# Minibinder designs against nucleoredoxin-like protein 2

The target is nucleoredoxin-like protein 2 isoform X2 from Dinothrombium tinctorium.

Target sequence: MDLIENIQLVRKDGTQVSSSEVFSKQLIGFYFGAGWCAPCRIFTTLLADAYNQIKRDGHEFEIIYVSSDQNVQKFQSYFSELHGDWLAIPFRHEAIKALRQRFRIKGVPVLVIIRTDGTVITDEGRADIQAKGVHAFEHWISQAK

Starting minibinder: MSERELLRRFAIAFYSLEKEAEEKGLSKSEFKDRFEEYFSKFSNELLDRLIEVFKEFKELSKENEEDREYVEIFEMFQEYLRELKEKRQ

Folding the sequences together gives this model.
């Protein structure tokens, strides 16, 4: 979690949220994606649906979008139009590269599920959402140590 | 219906189909037949909208070498959706 320490995360309406507010969650999802990635545009809608249901069920879950968009306008357009009401790393922030290196991200979309202490639950979160929808969260919690 | 909701409905149907295809080892011909069943609930208006969305997605994928393989996938989606429309007329 130190990779996002002291970052002001952004909501899709542009308001800022201190990364410290994320540390109280049970699980965090780092969503690596981009608007130029057509599979991401499809997956993002499914993820938003699952996220909304997970949050409605009262679970402490947060998603942080880690963008590979080409410019800030494409980042903002994609984030505002298709994403759920989660958070994002600011466009082109140094943490983006650090997160990609830490989780060995080679392509998009990828969803990595971690505990707030930094323990990786799975790097196959995309597949879990596709197969289980809202029930992916219960699956991840059962795997948390 | 928004584009986001349209894509969400597509994703649910398609990923359910993919799961079946993997579990049963469907041939290409069998996959196409199952595709038509999974998308049978979509109106012709929604199929037309999806065909246009996938036209845009093909152009996006051509701009990025990492996504070149998806051009053929989106062409396949368009073909199957058009054929489904034709069969229902």
């Amino acid at each position: 979690m130190d990779l996002i320490e002291n970052i002001q995360l952004v909501r899709k309406d542009g308001t800022q949220v201190s990364s410290s507010e994320v540390f109280s969650k049970q699980l965090i999802g780092f969503y690596f994606g981009a608007g130029w990635c057509a599979p991401c545009r499809i997956f993002t809608t499914l993820l938003a649906d699952a996220y909304n249901q997970i949050k409605r069920d009262g679970h402490e879950f947060e998603i942080i979008y880690v963008s590979s968009d080409q410019n800030v306008q494409k980042f903002q357009s994609y984030f505002s139009e298709l994403h759920g009401d989660w958070l994002a790393i600011p466009f082109r922030h140094e943490a983006i590269k650090a997160l990609r290196q830490r989780f060995r991200i080679k392509g998009v979309p990828v969803l990595v599920i971690i505990r707030t202490d930094g323990t990786v639950i799975t790097d196959e979160g995309r597949a879990d959402i596709q197969a289980k929808g809202v029930h992916a969260f219960e699956h991840w919690i059962s795997q948390a140590k | 219906m928004s584009e986001r909701e349209l894509l969400r409905r597509f994703a649910i149907a398609f990923y359910s189909l993919e799961k079946e295809a993997e579990e049963k080892g469907l041939s290409k011909s069998e996959f196409k037949d199952r595709f038509e069943e999974y998308f049978s609930k979509f109106s012709n208006e929604l199929l037309d909208r999806l065909i246009e969305v996938f036209k845009e997605f093909k152009e996006l994928s051509k701009e990025n070498e990492e996504d070149r393989e998806y051009v053929e996938i989106f062409e396949m989606f368009q073909e199957y959706l058009r054929e489904l429309k034709e069969k229902r007329q």

All structures and binding effects here are computed, and only experiments could confirm them.

1. R4K in helix 1, together with N44D in helix 3, is predicted to boost binding. R4 rests against target L82. The lysine keeps that contact and adds a hydrogen bond to the backbone of target H83, despite lying near the positive charge of target K12. Position 44 has no lasting contact before or after, so the new bond is the likelier source of the gain, though neither mutation is tested alone. This design becomes the current lead.

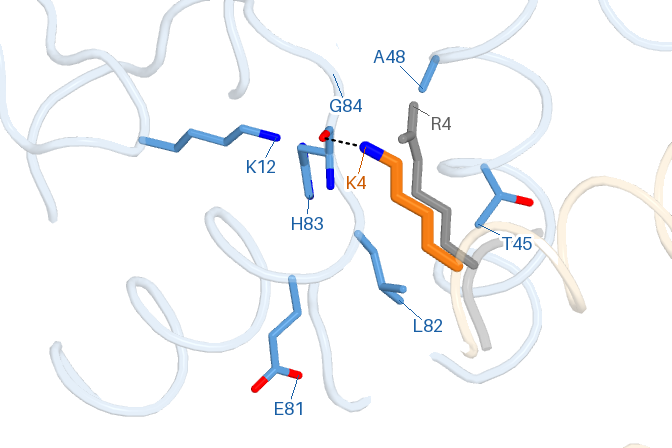
R4K near target K12, L82 and H83, with the old side chain in gray, the new one in orange and target residues in blue. Each close-up shows one of several predicted models, with close polar atoms joined by dashes; the description keeps to bonds found in a majority of the models.

2. With L7D in helix 1 and F57W in helix 3, the modelled interaction gets much weaker. In the current lead, L7 lies against target T45, and F57 against target A38, R41 and I42. The new design cannot be placed reliably on the target, so its contacts are unknown. A charge in place of leucine or an oversized ring could each disturb this largely nonpolar patch.

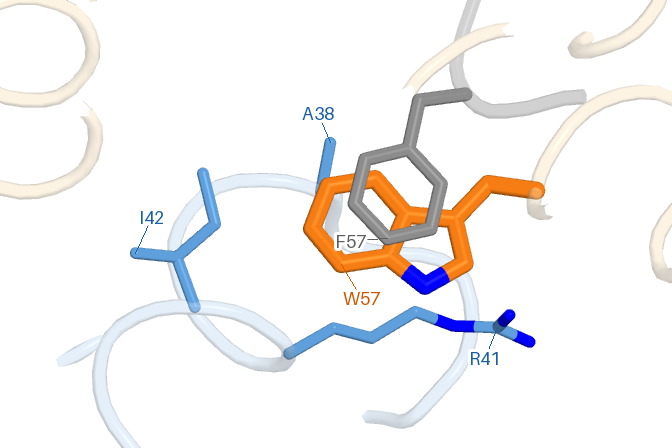
F57W beside target A38, R41 and I42.

3. L7N alone is predicted to diminish binding sharply. The asparagine still touches target T45, reaches I42 and hydrogen-bonds to the backbone of R41, but the binder settles in a different position. Binder K4 and Y15 lose their hydrogen bonds to target H83 and Q130, and binder A11 leaves target L46. Together with design 2, this suggests that a nonpolar side chain at position 7 helps seat helix 1.

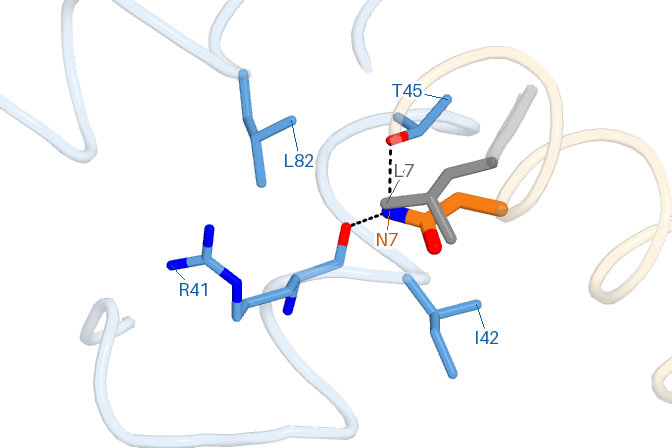
L7N among target R41, I42, T45 and L82.

4. L60V in helix 3 and N64W in the following loop give a far poorer predicted binder. L60 only grazes target W36 and R41, whereas valine makes firmer contact with W36. Tryptophan at 64 lies against W36, as asparagine does. Meanwhile, binder F57 and F74 both lose target I42. Losing that hydrophobic contact may outweigh anything gained at W36, but the cost cannot be assigned to either mutation.

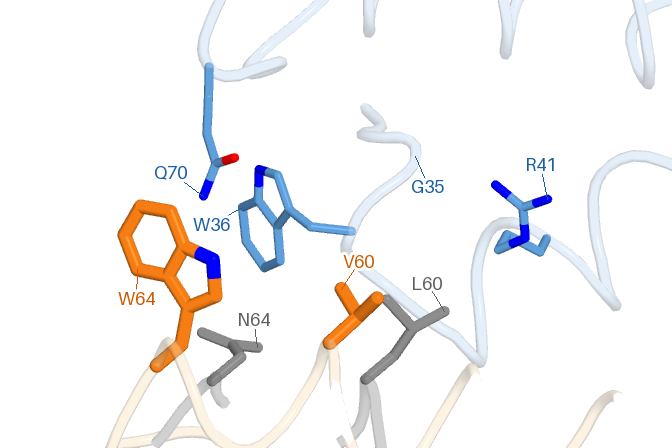
N64W and L60V around target G35, W36, R41 and Q70.

5. Combining F57Y with F74E in helix 4 is predicted to impair binding. Both phenylalanines touch target I42, and neither replacement does. Y57 keeps target A38 and R41, while E74 stays against A38 and hydrogen-bonds to its backbone. The binder moves, bringing its F10 and Y15 onto I42 but breaking the bonds to target H83 and Q130. A carboxylate is plausibly a poor substitute for a ring beside an isoleucine, although the two mutations are not separated here.

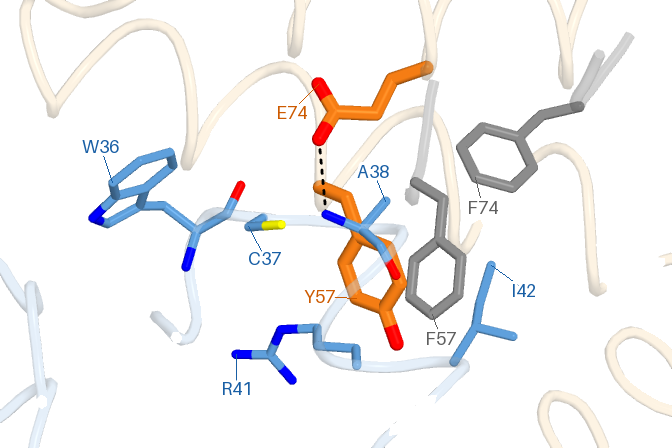
F57Y and F74E near target A38, R41 and I42.

6. The design carrying A11G and Y15L, both in helix 1, is expected to be a much weaker binder. In the current lead, A11 and Y15 lie against target L46, and Y15 also touches and hydrogen-bonds to target Q130. No dependable binding arrangement emerges for the mutant. Glycine removes a methyl group and tends to destabilize helices, while leucine gives up the aromatic ring, so either could contribute.

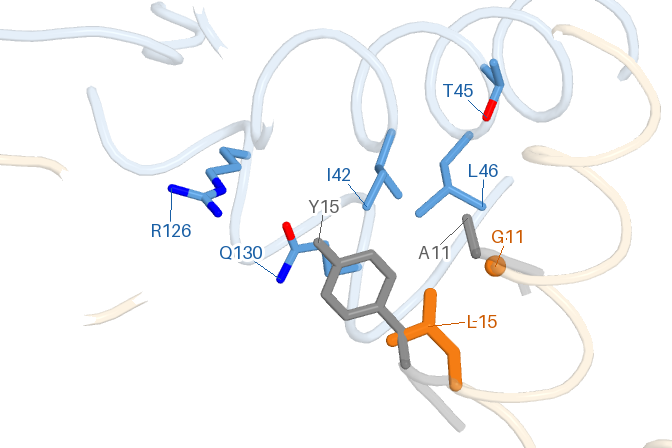
Y15L and A11G facing target I42, L46 and Q130.

7. F74Y on its own makes the modelled interaction weaker. The tyrosine keeps target A38 but loses I42. Binder Y15 picks up I42 and gives up its hydrogen bond to target Q130. Since the only addition is a hydroxyl, position 74 seems to suit a wholly nonpolar ring, which also fits the glutamate in design 5.

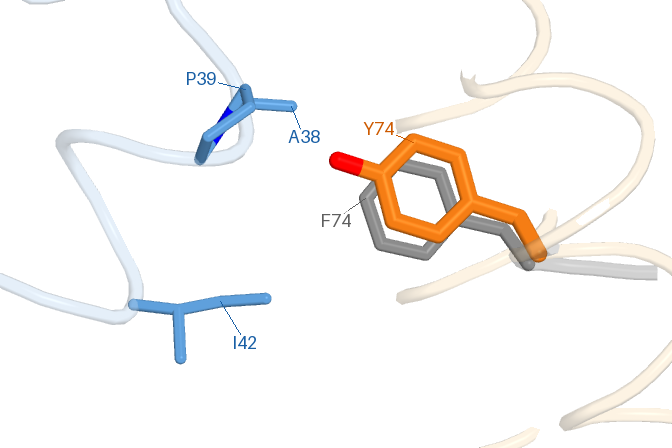
F74Y beside target A38, P39 and I42.

8. L60M is predicted to improve binding. Where leucine merely brushes target W36 and R41, methionine settles against W36 and A38. Its longer, unbranched side chain can probably reach into space that leucine leaves open, and sulfur sits well against aromatic rings. As a lone mutation it earns the credit, and it joins R4K and N44D in the current lead.

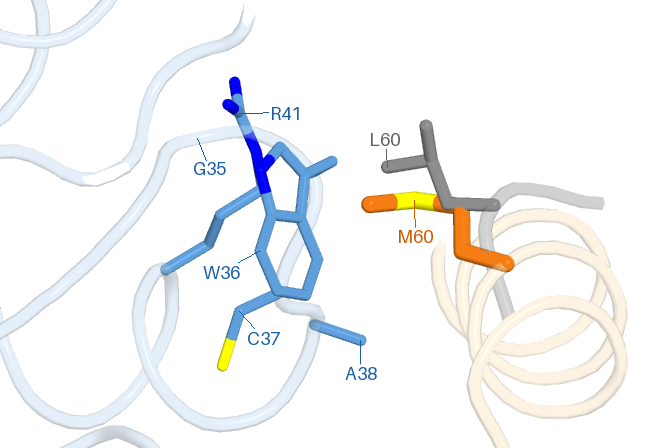
L60M near target W36, C37, A38 and R41.

9. Reverting position 4 with K4R, alongside the loop mutation D67N, yields a poorer predicted binder. Arginine remains against target L82 and near K12, but lacks the lysine's hydrogen bond to the H83 backbone. D67 rests on target P39, whereas asparagine only skims W36, C37 and P39. Binder A11 also loses target L46. The result agrees with design 1 in favoring lysine, though D67N may share the cost.

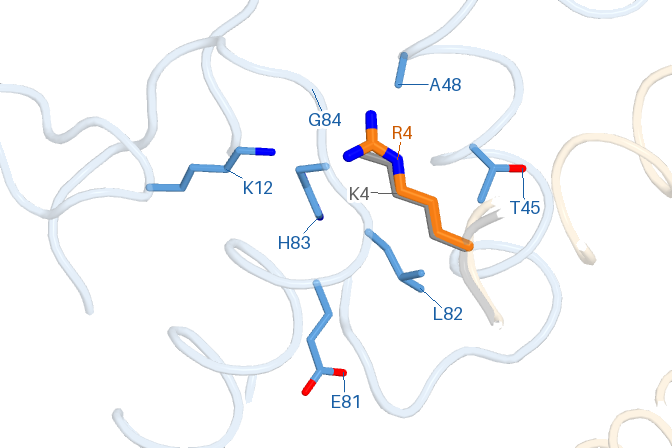
K4R near target K12, L82 and H83.

10. Pairing N64L with F74M is predicted to impair binding severely. Leucine touches target W36 just as asparagine does. Methionine holds A38 but loses I42, like the other replacements for F74. Binder F57 also leaves I42, with F10 and F54 contacting it instead, and both the A11 contact with target L46 and the Y15 bond to target Q130 disappear. Either mutation could drive this rearrangement.

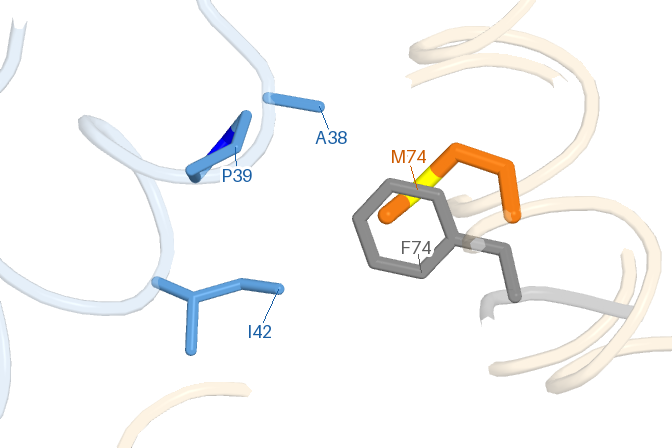
F74M beside target A38, P39 and I42.

11. E66R in the loop and Y70D in helix 4 leave predicted binding about the same. E66 lies at the fringe of target K106, G107 and V108, and arginine finds no stable partner. Y70 rests on target P39 and, in the current lead, hydrogen-bonds to R126; aspartate retains only a faint contact with P39. These contacts appear dispensable, unless the two mutations offset each other. Neither is kept.

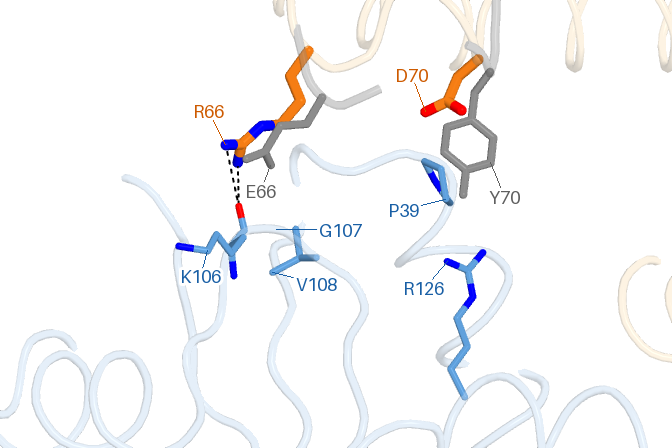
E66R and Y70D near target P39, K106, V108 and R126.

12. With Y15F and F57Y, the modelled interaction gets stronger. F15 keeps target L46 and Q130 without the tyrosine's hydrogen bond, so that bond is evidently not essential. Y57 retains target A38, R41 and I42 and adds a hydrogen bond to R41. Binder L7 gains a backbone hydrogen bond to target T45 and a contact with L82. Y57 loses I42 in design 5 but holds it here, perhaps because F74 is intact. Both mutations enter the current lead, with their separate shares unknown.

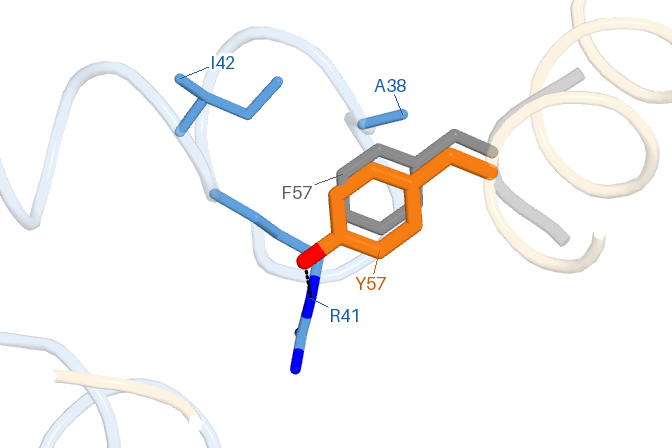
F57Y beside target A38, R41 and I42.

13. K19M in helix 1 makes no appreciable difference to predicted binding. Lysine hardly reaches target A131, and methionine makes a closer contact with it. A small nonpolar contact at the rim of the site is probably worth little, and the current lead keeps K19.

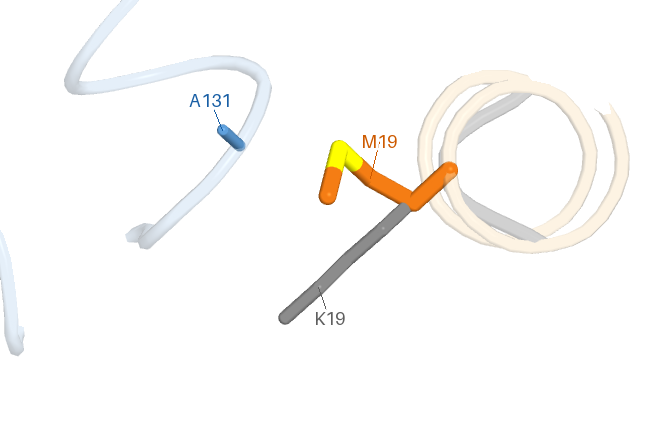
K19M next to target A131.

14. N64L, this time alone, is predicted to diminish binding greatly. Leucine still lies against target W36, but the binder is repositioned: K4 loses its bond to target H83, and L7 loses both its contact and its backbone bond with target T45. New contacts from binder R8, F10 and F54 do not compensate. The local contact does not explain this, though leucine may alter the loop's shape. N64L could therefore account for much of the loss in design 10.

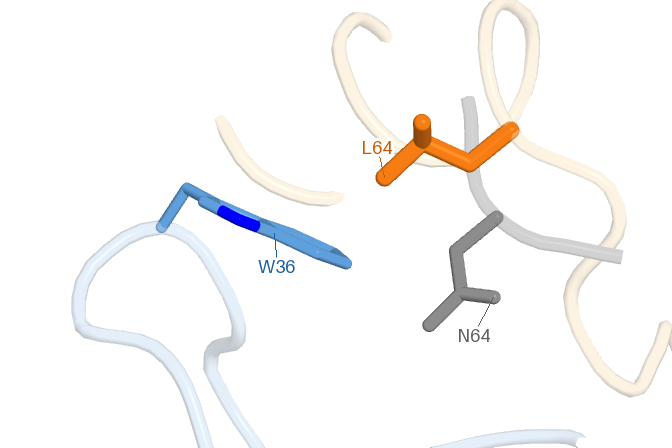
N64L beside target W36, with the old binder laid onto the new pose.

15. M60F produces a much poorer predicted binder. Methionine fits against target W36 and A38, while phenylalanine loses A38 and is left just grazing W36. Hydrophobicity alone is apparently not enough here. The space seems to suit a slender, flexible chain better than a rigid ring or the branched leucine and valine.

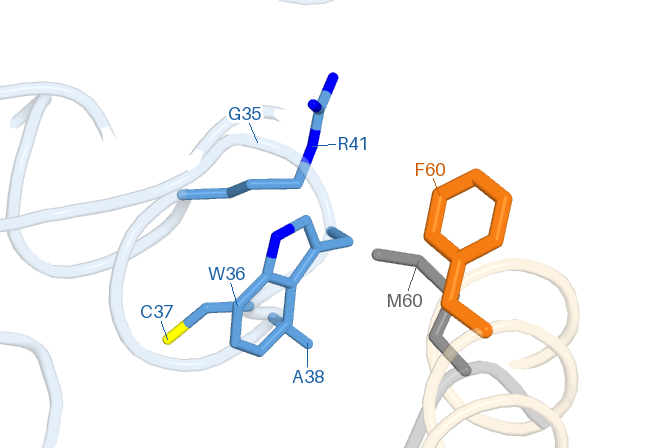
M60F near target W36, C37, A38 and R41.

16. E3R in helix 1 and Y57S are together predicted to impair binding heavily. E3 forms a salt bridge with target R41; arginine puts a positive charge beside R41 and pairs with target E81 instead. Serine loses the tyrosine's contacts with R41 and I42, hydrogen bond included, and scarcely reaches A38. Binder M60 also leaves A38, and A11 leaves target L46. Both mutations remove a partner of R41, so both may contribute.

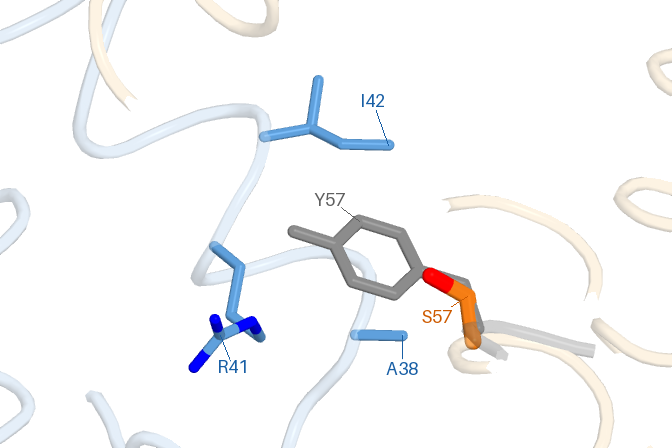
Y57S beside target A38, R41 and I42.

17. Introducing F15N with S61M in helix 3 makes the modelled interaction far weaker. Asparagine still touches target L46 and Q130 and bonds to the Q130 backbone, while methionine firms up the serine's marginal contact with target A38. However, binder L7 comes away from target T45, and the backbone bonds from L7 and R8 to T45 are lost. Helix 1 may need a ring at 15 to sit properly, consistent with design 6, or M61 may crowd the interface.

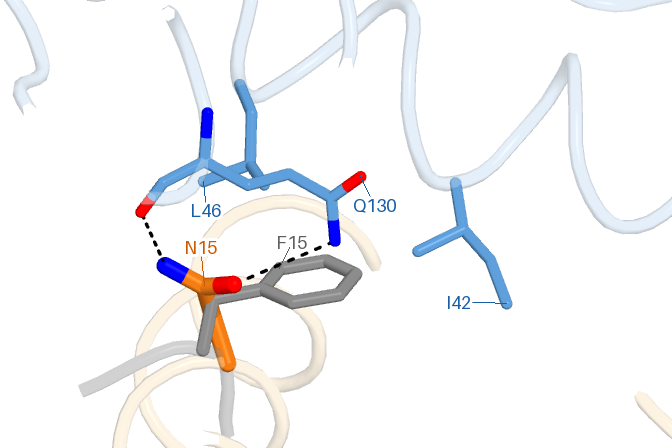
F15N near target I42, L46 and Q130.

18. The design with N64Y and D67Y is expected to be a stronger binder. Y64 keeps target W36 and adds a hydrogen bond to target Q70. Where D67 touches only P39, Y67 spreads across target W36, C37, P39 and V108 and hydrogen-bonds to the V108 backbone. Tyrosine suits such a surface by offering both a broad ring and a polar tip. Leucine and tryptophan at 64 make no bond to Q70, which may be part of the difference, although Y67 could supply most of the gain. Both mutations pass into the current lead.

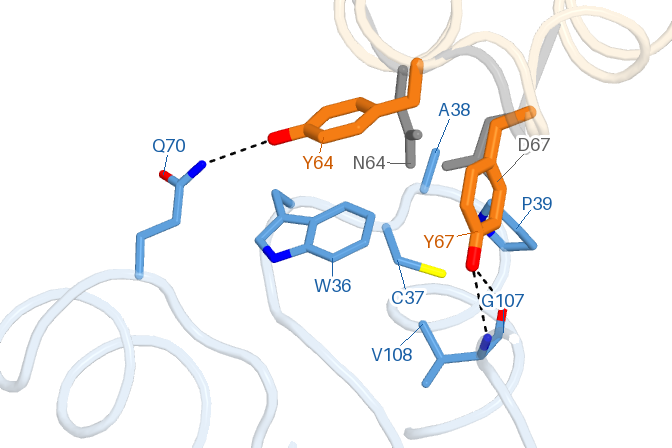
D67Y and N64Y around target W36, C37, P39, Q70 and V108.

19. I12H in helix 1, combined with Y57L, is predicted to diminish binding. Isoleucine sits just at the edge of target L46 and D49, while histidine contacts both and hydrogen-bonds to D49. Leucine at 57 keeps target A38 and I42 but loses R41 entirely. Binder K4 also loses its bond to target H83, and L7 its hold on target T45. These losses seem to outweigh the new bond, though I12H is not tested alone. The current lead stands.

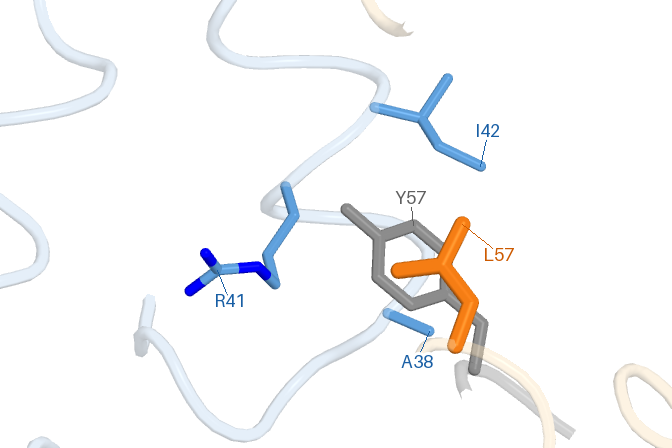
Y57L beside target A38, R41 and I42.

Design 18 is the best overall, carrying R4K, Y15F, N44D, F57Y, L60M, N64Y and D67Y. It is expected to be a much stronger binder than the starting design, and its interface is modelled with confidence.

Final minibinder: MSEKELLRRFAIAFFSLEKEAEEKGLSKSEFKDRFEEYFSKFSDELLDRLIEVFKEYKEMSKEYEEYREYVEIFEMFQEYLRELKEKRQ

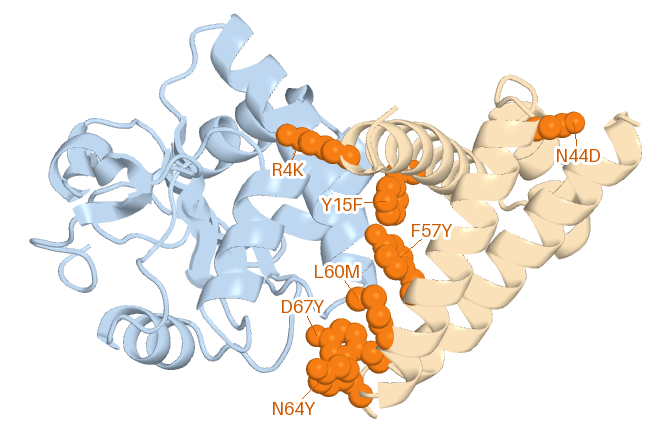
The whole final complex, with the target in pale blue, the binder in pale orange and the side chains that differ from the start as orange spheres.

The predictions favor a binder that covers target A38 and I42 with aromatic rings: tyrosine at 57, which also hydrogen-bonds to target R41, and phenylalanine at 74. Methionine at 60 is preferred between target W36 and A38. In the loop, the favored pair is tyrosine at 64 and 67, covering target W36, C37, P39 and V108 and bonding to Q70 and the V108 backbone.

Along helix 1, the predictions favor lysine at 4 for the target H83 backbone, leucine at 7 against target T45 and L82, and alanine at 11 with phenylalanine at 15 over target L46. Binder E3 and R8 supply salt bridges to target R41 and D49, though neither is tested alone. Positions 19, 66 and 70 appear more tolerant.

The clearest things to avoid, each predicted to impair binding as a lone mutation, are asparagine at 7, phenylalanine at 60, leucine at 64 and tyrosine at 74. Designs without a ring at 15 or 57 also fare poorly, although they all carry a second mutation. A new local hydrogen bond or contact is not a reliable gain in these models when it comes with lost contacts at target I42 or along helix 1.